Side-chain requirements of a nanobody interface with FliW

A phenylalanine on a strand of the target, flanked by aliphatic side chains and close to a pair of arginines, gave this binding site its character. The target was the flagellar assembly factor FliW from Actinomycetes, possibly a single domain of it, and the binder was a nanobody. All structures and binding effects described here came from calculation, not experiment.

Target sequence: MSAATPETADVPVTEPAAVLTFLDPPPGLGHLDRFALTPIDGAGQLFTLRSVDSPETRLFLLDPEPFFPDYHPHLAAETLSRLGLDTAEQQPATVLVVVHPATEDHPHTANLLAPVVINPATAMAVQTLLEGDDWPLRAPLNAA

Starting nanobody, numbered sequentially along the chain: EVQLVESGGGLVQAGGSLRLSCVASGITLNRFGGAWYRQPPGNERDWVATIIEDYTSYADSVKGRFTVSRDNAKNTLYLQMNSLEPEDTATYYCWDGYYEIWGQGTLVTVSS

In silico complex, binder last:
């Protein structure tokens, strides 16, 4: 067996698409606020989100559009302002959702209640809790 | 030991078909997205197809010709390749996004 670790040259690694800076550390992740966003697929629908400072901390993010085409969450004006997305000249926010991988008991689910909102020009991000009951915390990825 | 093993490659004439298999051991493939990539001779590894649950997506160059699928009972990811063209000549790799591991690759050569 090779003595090499993850850098073993048998397998190329995917370069991160961006390093995100979170305005607040995502809930449950303590003090971690810098994460590398790396696409897993070439269509740009599935990503890893891996802490720069603590690389064992990893989440999965998903572009919700193909799985939840009706998902059009209302983002609070305060959230957009904090991200610098409150002027007419700016690109729309990028919205990704956390995906929880399946277990024997449960399918893959997406957190539609607390999207990750990204300013694509600055790579500033925040995970924000949406108001109301419109969106579930655990939406199954079982497409029809 | 965790590993992915591809098979089913070979020499095929243009217009032909092949089905690639990727069998996993030490892990369960159905936990998260599986994908196929390919590396043409002398080129970068390019994404081909992804399956997440029942959702599938494909590179533009293979849409309508290739189909990715999964058999959870066999812990196997498949790539059905139809209407093969010489440009499809490559080493094909399977990838597991949860464990972030690659298979060893299987060579597909499409002759004119």

The phenylalanine was target Phe60, met by Phe32 from the binder's first complementarity-determining region (CDR1) and by Tyr98 from CDR3. Binder CDR2 lay against target Leu46 and Phe67, while framework residues covered target Val11 and the loop from Ile40 to Ala43. Each candidate carried substitutions in the binder and was compared with the baseline, the best design up to that point.

Tyr98 to Leu, in CDR3, was predicted to be strongly affinity-reducing. The tyrosine had packed against target Phe60 and Pro101, with its backbone hydrogen-bonded to target Arg58. The leucine candidate could not be placed reliably, so its contacts were unknown, but a branched side chain may have been a poor replacement for a flat ring.

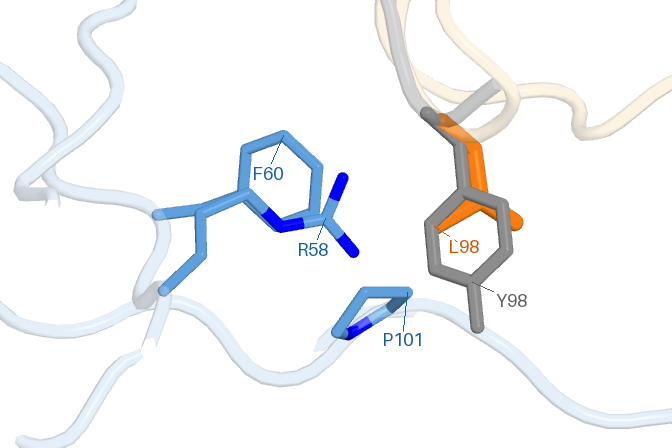
Tyr98 to Leu near target Arg58, Phe60 and Pro101, with the old side chain gray, the new one orange and target residues blue. Only one of the repeated predictions is pictured each time, with dashes for its possible hydrogen bonds; a bond that most other predictions lack is treated as absent in the text.

Tyr55 to Arg, in CDR2, gave essentially no change in predicted binding. Arginine kept the packing on target Pro66 and Phe67 and exchanged contact with target Gln45 for a hydrogen bond to the Pro66 backbone, while binder Ser57 picked up Gln45. A long side chain with a polar tip could apparently stand in for the ring. The baseline retained tyrosine.

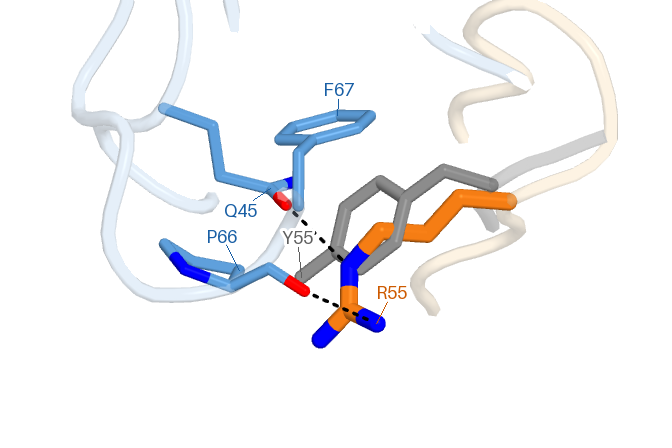
Tyr55 to Arg near target Gln45, Pro66 and Phe67.

Gly97 to Ala, in CDR3, made the nanobody bind better in the model and entered the baseline. Both residues only grazed target Ile40, Arg58 and Phe60, and binder Glu53 lost its packing on target Leu141, so the contacts did not explain the gain. The methyl group may have steadied the loop or filled a small gap.

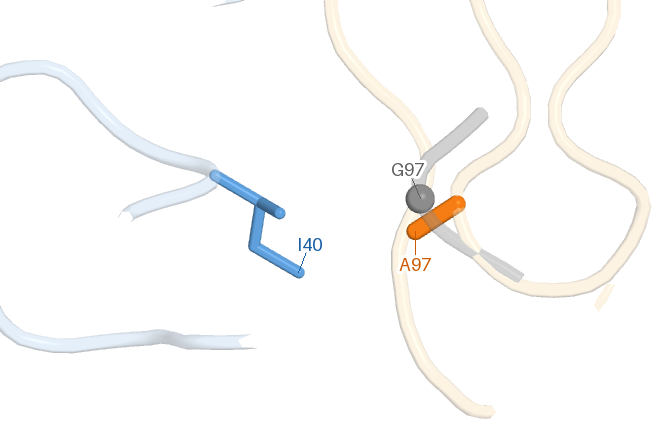
Gly97 to Ala near target Ile40.

Combining Arg31 to Leu, Ile52 to Val and Glu100 to Ser hurt predicted binding severely, leaving no dependable model of the complex. In the baseline, the Arg31 backbone had bonded to target His108, Ile52 had packed among target Leu46, Phe67, His108 and Leu141, and Glu100 had formed salt bridges with target Arg50 and Arg58. Losing that charge pairing was a plausible cause, though inseparable from the other changes.

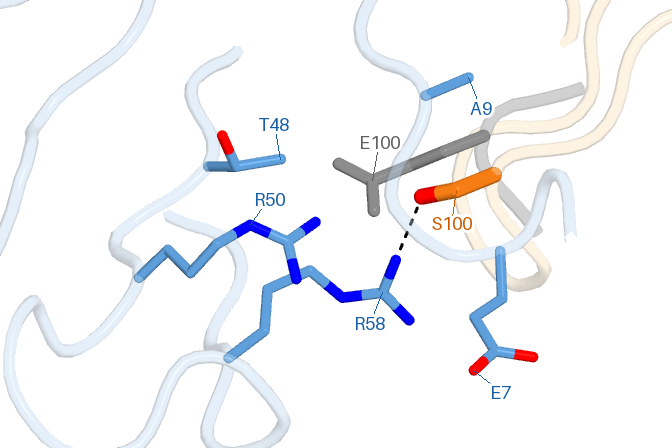
Glu100 to Ser near target Glu7, Ala9, Thr48, Arg50 and Arg58.

Together, Phe32 to Trp, Ser57 to Ala and Tyr98 to His were computed to be strongly affinity-reducing. Trp32 still met target Phe60 and Val99, but packed on Leu46 and His108 in place of Ile40. His98 kept target Arg58 and Pro101 while losing Phe60, and position 57 made little contact in either form. Disturbed aromatic packing around target Phe60 seemed the likeliest explanation.

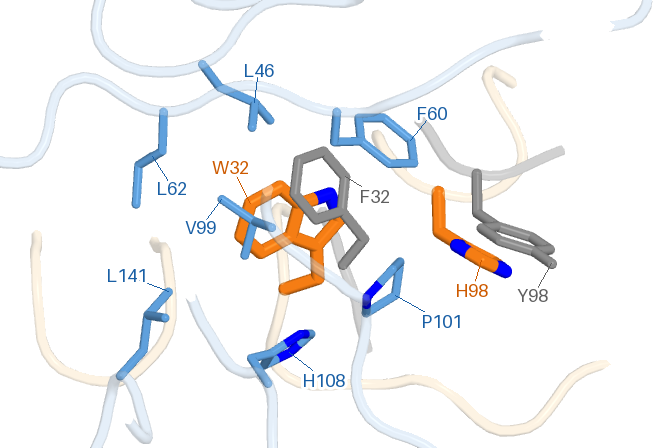
Phe32 to Trp and Tyr98 to His near target Leu46, Phe60, Val99, Pro101 and His108.

Gly33 to Ala, Ile52 to Leu and Glu53 to Asp jointly gave a far better predicted binder, which became the baseline. Ala33 came lightly against target Ile40 and Leu46, where glycine had made no lasting contact, and Leu52 kept the partners of isoleucine. The shorter Asp53 hydrogen-bonded to the side chain of target His108 instead of its backbone. The binder's Asn30 backbone also bonded to His108, and binder Tyr55 and Ser57 both bonded to target Asp41. This suggested a closer fit across CDR1 and CDR2, for which no single substitution could be credited.

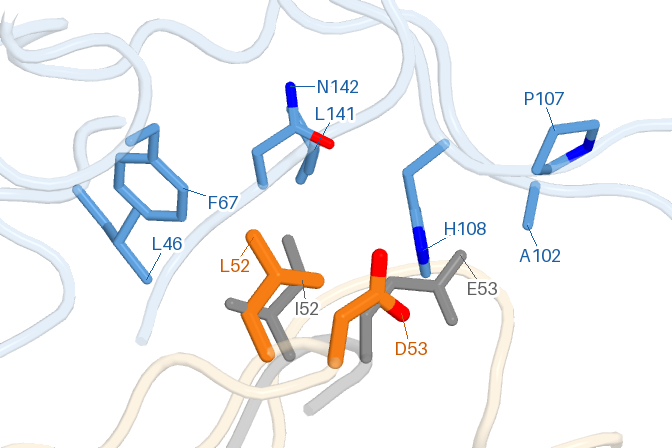
Ile52 to Leu and Glu53 to Asp near target Leu46, Phe67, His108 and Leu141.

With Asn30 to Ile, in CDR1, the nanobody was expected to bind much as before, and asparagine stayed. The hydrogen bond to target His108 survived, as suited a bond made by the binder's backbone. New packing of binder Tyr37 and Trp102 on target Val13 brought no evident benefit.

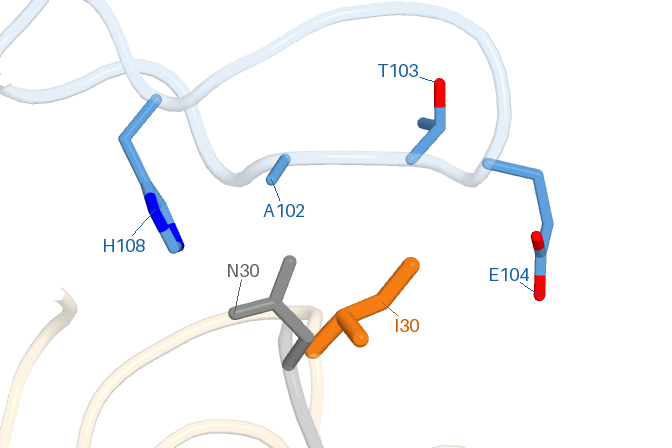
Asn30 to Ile near target Ala102, Thr103, Glu104 and His108.

The Thr28 to Ser substitution was about neutral for predicted binding and was not retained. Neither residue held a steady contact with the target, which probably made the methyl group dispensable. Binder Asp53 gained a hydrogen bond to target Asn142 without a clear effect.

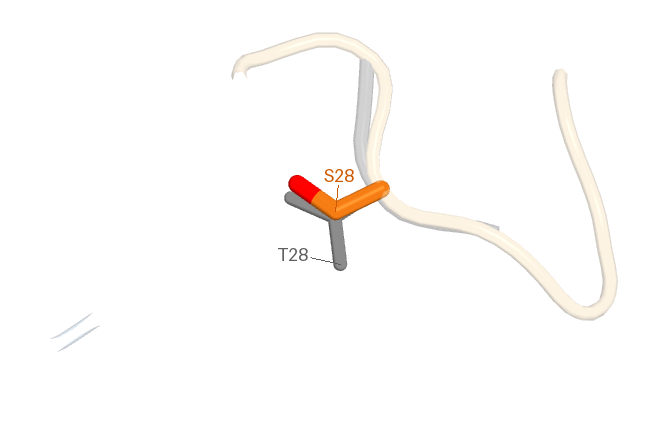
Thr28 to Ser, with no target residue close enough to be drawn.

The combination of Leu52 to Phe, Tyr55 to Arg and Ala97 to Ser was modelled as affinity-reducing. Phe52 and Ser97 kept their predecessors' partners. Arg55 again bonded to the target Pro66 backbone and packed on Phe67, but lacked the tyrosine's bond to Asp41, and binder Ser57 lost Asp41 too. Arginine had been tolerated before these bonds formed, so it may have cost more here, or the other substitutions may have fitted poorly.

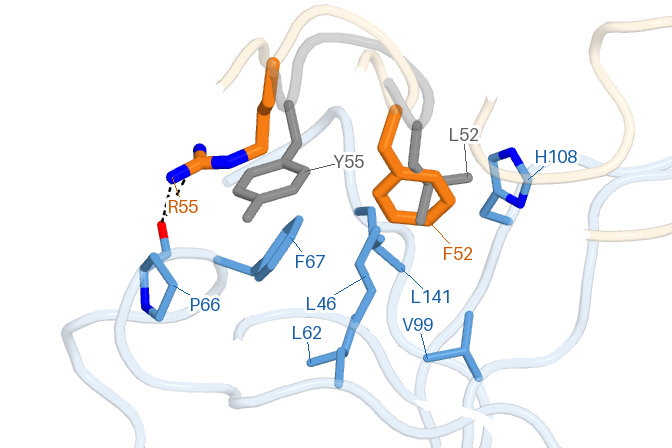
Leu52 to Phe and Tyr55 to Arg near target Leu46, Pro66, Phe67, His108 and Leu141.

Thr50 to Ala, Tyr55 to Ile and Ala97 to Pro produced a far worse predicted binder, and the nanobody shifted on the target. Ala50 still touched target Asp41 and Pro97 added packing on target Phe60, but Ile55 reached only target Phe67 and Leu141. Binder CDR1 lost backbone hydrogen bonds to target Ala102 and His108. The new nonpolar contacts apparently could not compensate for the polar ones.

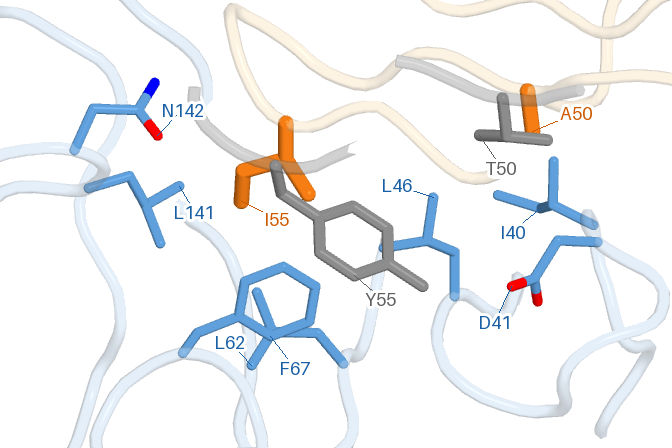
Tyr55 to Ile and Thr50 to Ala near target Ile40, Asp41, Phe67 and Leu141.

Introducing Arg31 to Lys, Phe32 to Tyr and Tyr98 to Phe made the nanobody bind far worse in the calculation. Lys31 lost the arginine's hydrogen bonds to target Ala102 and His108, and Tyr32 no longer packed on target Ile40, Phe60 and Val99. Phe98 kept target Phe60 and Pro101 but lost the backbone bond to Arg58. Although each exchange was conservative, CDR1 largely disengaged, perhaps because a hydroxyl at position 32 suited its nonpolar surroundings badly.

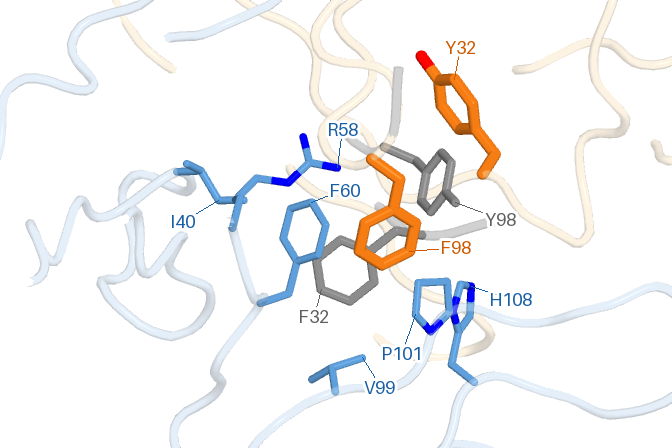
Tyr98 to Phe and Phe32 to Tyr near target Ile40, Arg58, Phe60, Val99 and Pro101.

The Ala33 to Leu substitution, in CDR1, greatly hurt predicted binding. Leucine packed properly on target Ile40 and Leu46, which alanine had only brushed, but binder Asn30 lost its bond to target His108 and Arg31 its bonds to target Ala102. The extra bulk probably displaced the loop, so that more local contact meant a poorer overall fit.

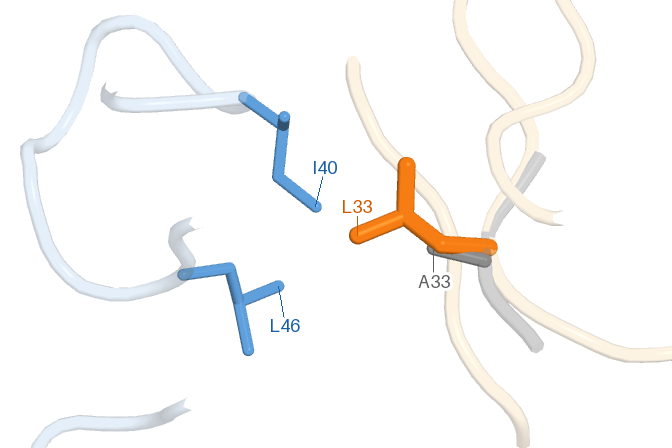
Ala33 to Leu near target Ile40 and Leu46.

Gly34 to Asn was predicted to be roughly affinity-neutral, and the baseline kept glycine. Neither residue engaged the target consistently, and no contacts changed elsewhere. Unlike its neighbour at position 33, this position seemed to lie clear of the interface.

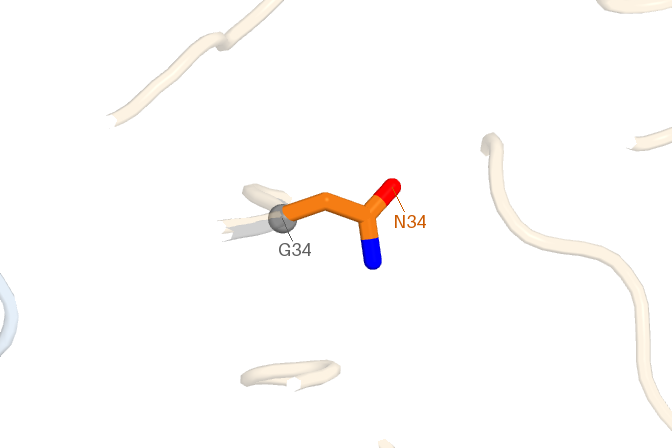
Gly34 to Asn, with no target residue close enough to be drawn.

Tyr98 to Gln gave a far worse binder in the model. Glutamine made only faint contact with target Arg58, Phe60 and Pro101. Binder Phe32 traded target Ile40 for Pro101 and His108, and binder Asp53 lost its bond to His108. Taken with the leucine result, this suggested that position 98 needed a broad ring, which might also have helped to hold its neighbours in place.

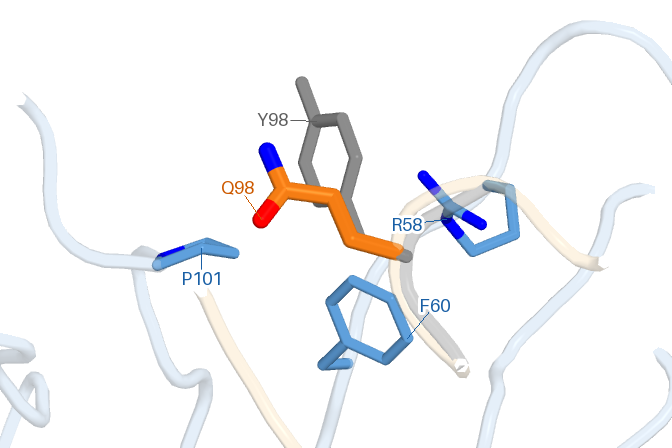
Tyr98 to Gln near target Arg58, Phe60 and Pro101.

With Leu52 to Tyr, Ser57 to His and Ala97 to Glu, the nanobody was expected to bind far worse, and no credible binding arrangement emerged. Leu52 had occupied a largely hydrophobic patch, Ser57 had bonded to target Asp41, and Ala97 had rested on target Ile40. All the replacements were larger, and Glu97 brought charge to a nonpolar contact, so crowding or charge burial may have been responsible.

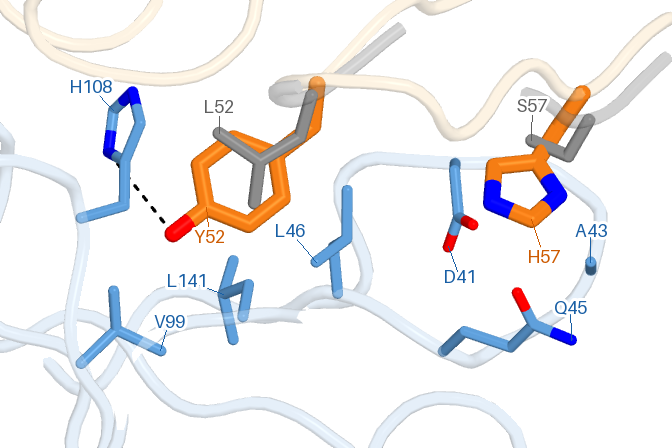
Leu52 to Tyr and Ser57 to His near target Asp41, Gln45, Leu46, His108 and Leu141.

The joint change of Asn30 to Arg, Ala33 to Gly and Ala97 to Gly hurt computed binding badly. Arg30 bonded to the target Ala102 backbone instead of His108, Gly33 stayed in slight contact, and Gly97 gave up the packing on target Ile40. Hydrogen bonds from binder Arg31, Asp53 and Tyr55 were also lost. The result agreed with the earlier benefit of Ala97, although the other substitutions could have contributed.

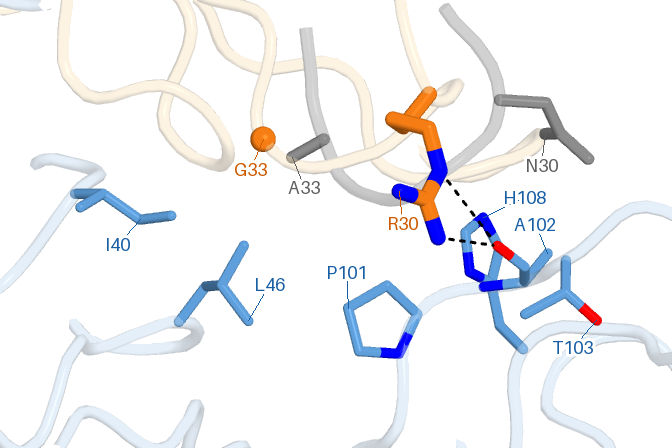
Asn30 to Arg and Ala33 to Gly near target Ile40, Leu46, Ala102 and His108.

Arg31 to Ser, Tyr55 to Ser and Ala97 to Leu were together predicted to be strongly affinity-reducing. Ser31 had no lasting target contact, and Ser55 kept only target Phe67. Leu97 added packing on target Phe60, while binder Phe32 lost target Ile40 and binder Asn30 and Asp53 lost their bonds to target His108. The serines were probably too short for their roles, and leucine may have crowded Phe32.

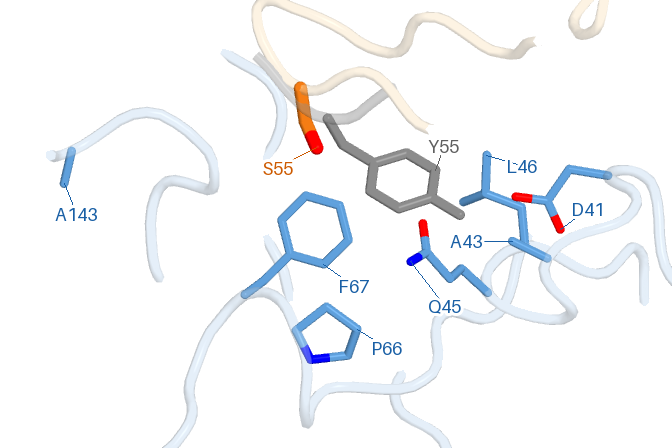
Tyr55 to Ser near target Asp41, Gln45, Leu46, Pro66, Phe67 and Ala143.

Tyr55 to Leu yielded a far worse predicted binder. Leucine retained target Phe67 but lost the bond to Asp41 and the packing on Gln45, Leu46, Pro66 and Ala143. Binder CDR1 also lost bonds to target Ala102 and His108. Since arginine had once been tolerated here, the position appeared to need reach and a hydrogen-bonding tip as well as nonpolar surface.

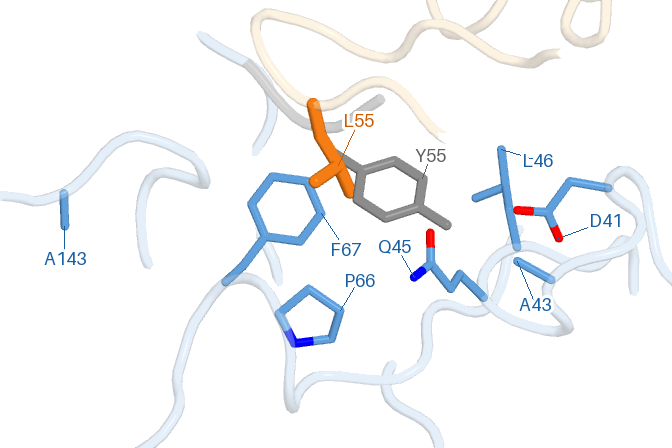
Tyr55 to Leu near target Asp41, Gln45, Leu46, Pro66, Phe67 and Ala143.

The best design overall carried Gly33 to Ala, Ile52 to Leu, Glu53 to Asp and Gly97 to Ala. It was predicted to bind far better than the starting nanobody, with a confidently modelled interface.

Final nanobody: EVQLVESGGGLVQAGGSLRLSCVASGITLNRFAGAWYRQPPGNERDWVATILDDYTSYADSVKGRFTVSRDNAKNTLYLQMNSLEPEDTATYYCWDAYYEIWGQGTLVTVSS

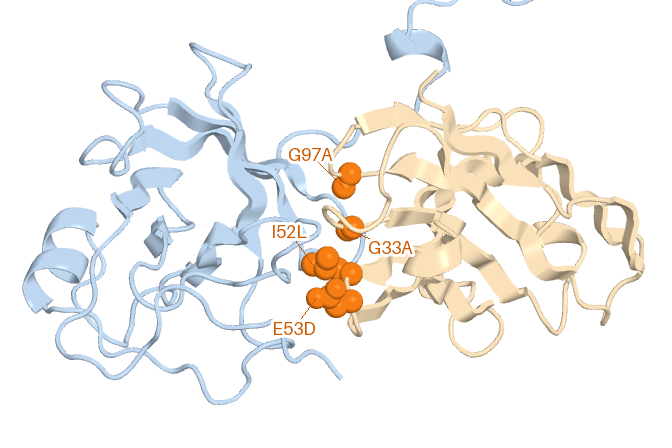
The final complex, with the target pale blue, the binder pale orange and the side chains that differ from the start as orange spheres.

The predictions favored aromatic binder residues around target Phe60, with tyrosine at position 98 and phenylalanine at 32, although the latter was only varied in combination. They also favored tyrosine at binder position 55, spanning target Asp41 to Phe67. Alanine suited position 97 beside target Ile40. Ala33, Leu52 and Asp53 were favored as a set, placing leucine between target Leu46, Phe67 and Leu141 and a short acid at His108.

The favored model also had binder Arg31 bonded to the target Ala102 backbone, Ser57 to target Asp41 and Glu100 to target Arg50 and Arg58, though none was tested alone. Framework Tyr37, Trp47 and Trp102 contributed contacts but were never varied, while binder positions 28, 30 and 34 tolerated the single substitutions tried. The predictions argued against removing the ring at 98, placing a short or purely aliphatic residue at 55, or adding bulk at 33. More generally, extra packing was not favored when it cost the hydrogen bonds to target Asp41, Ala102 and His108.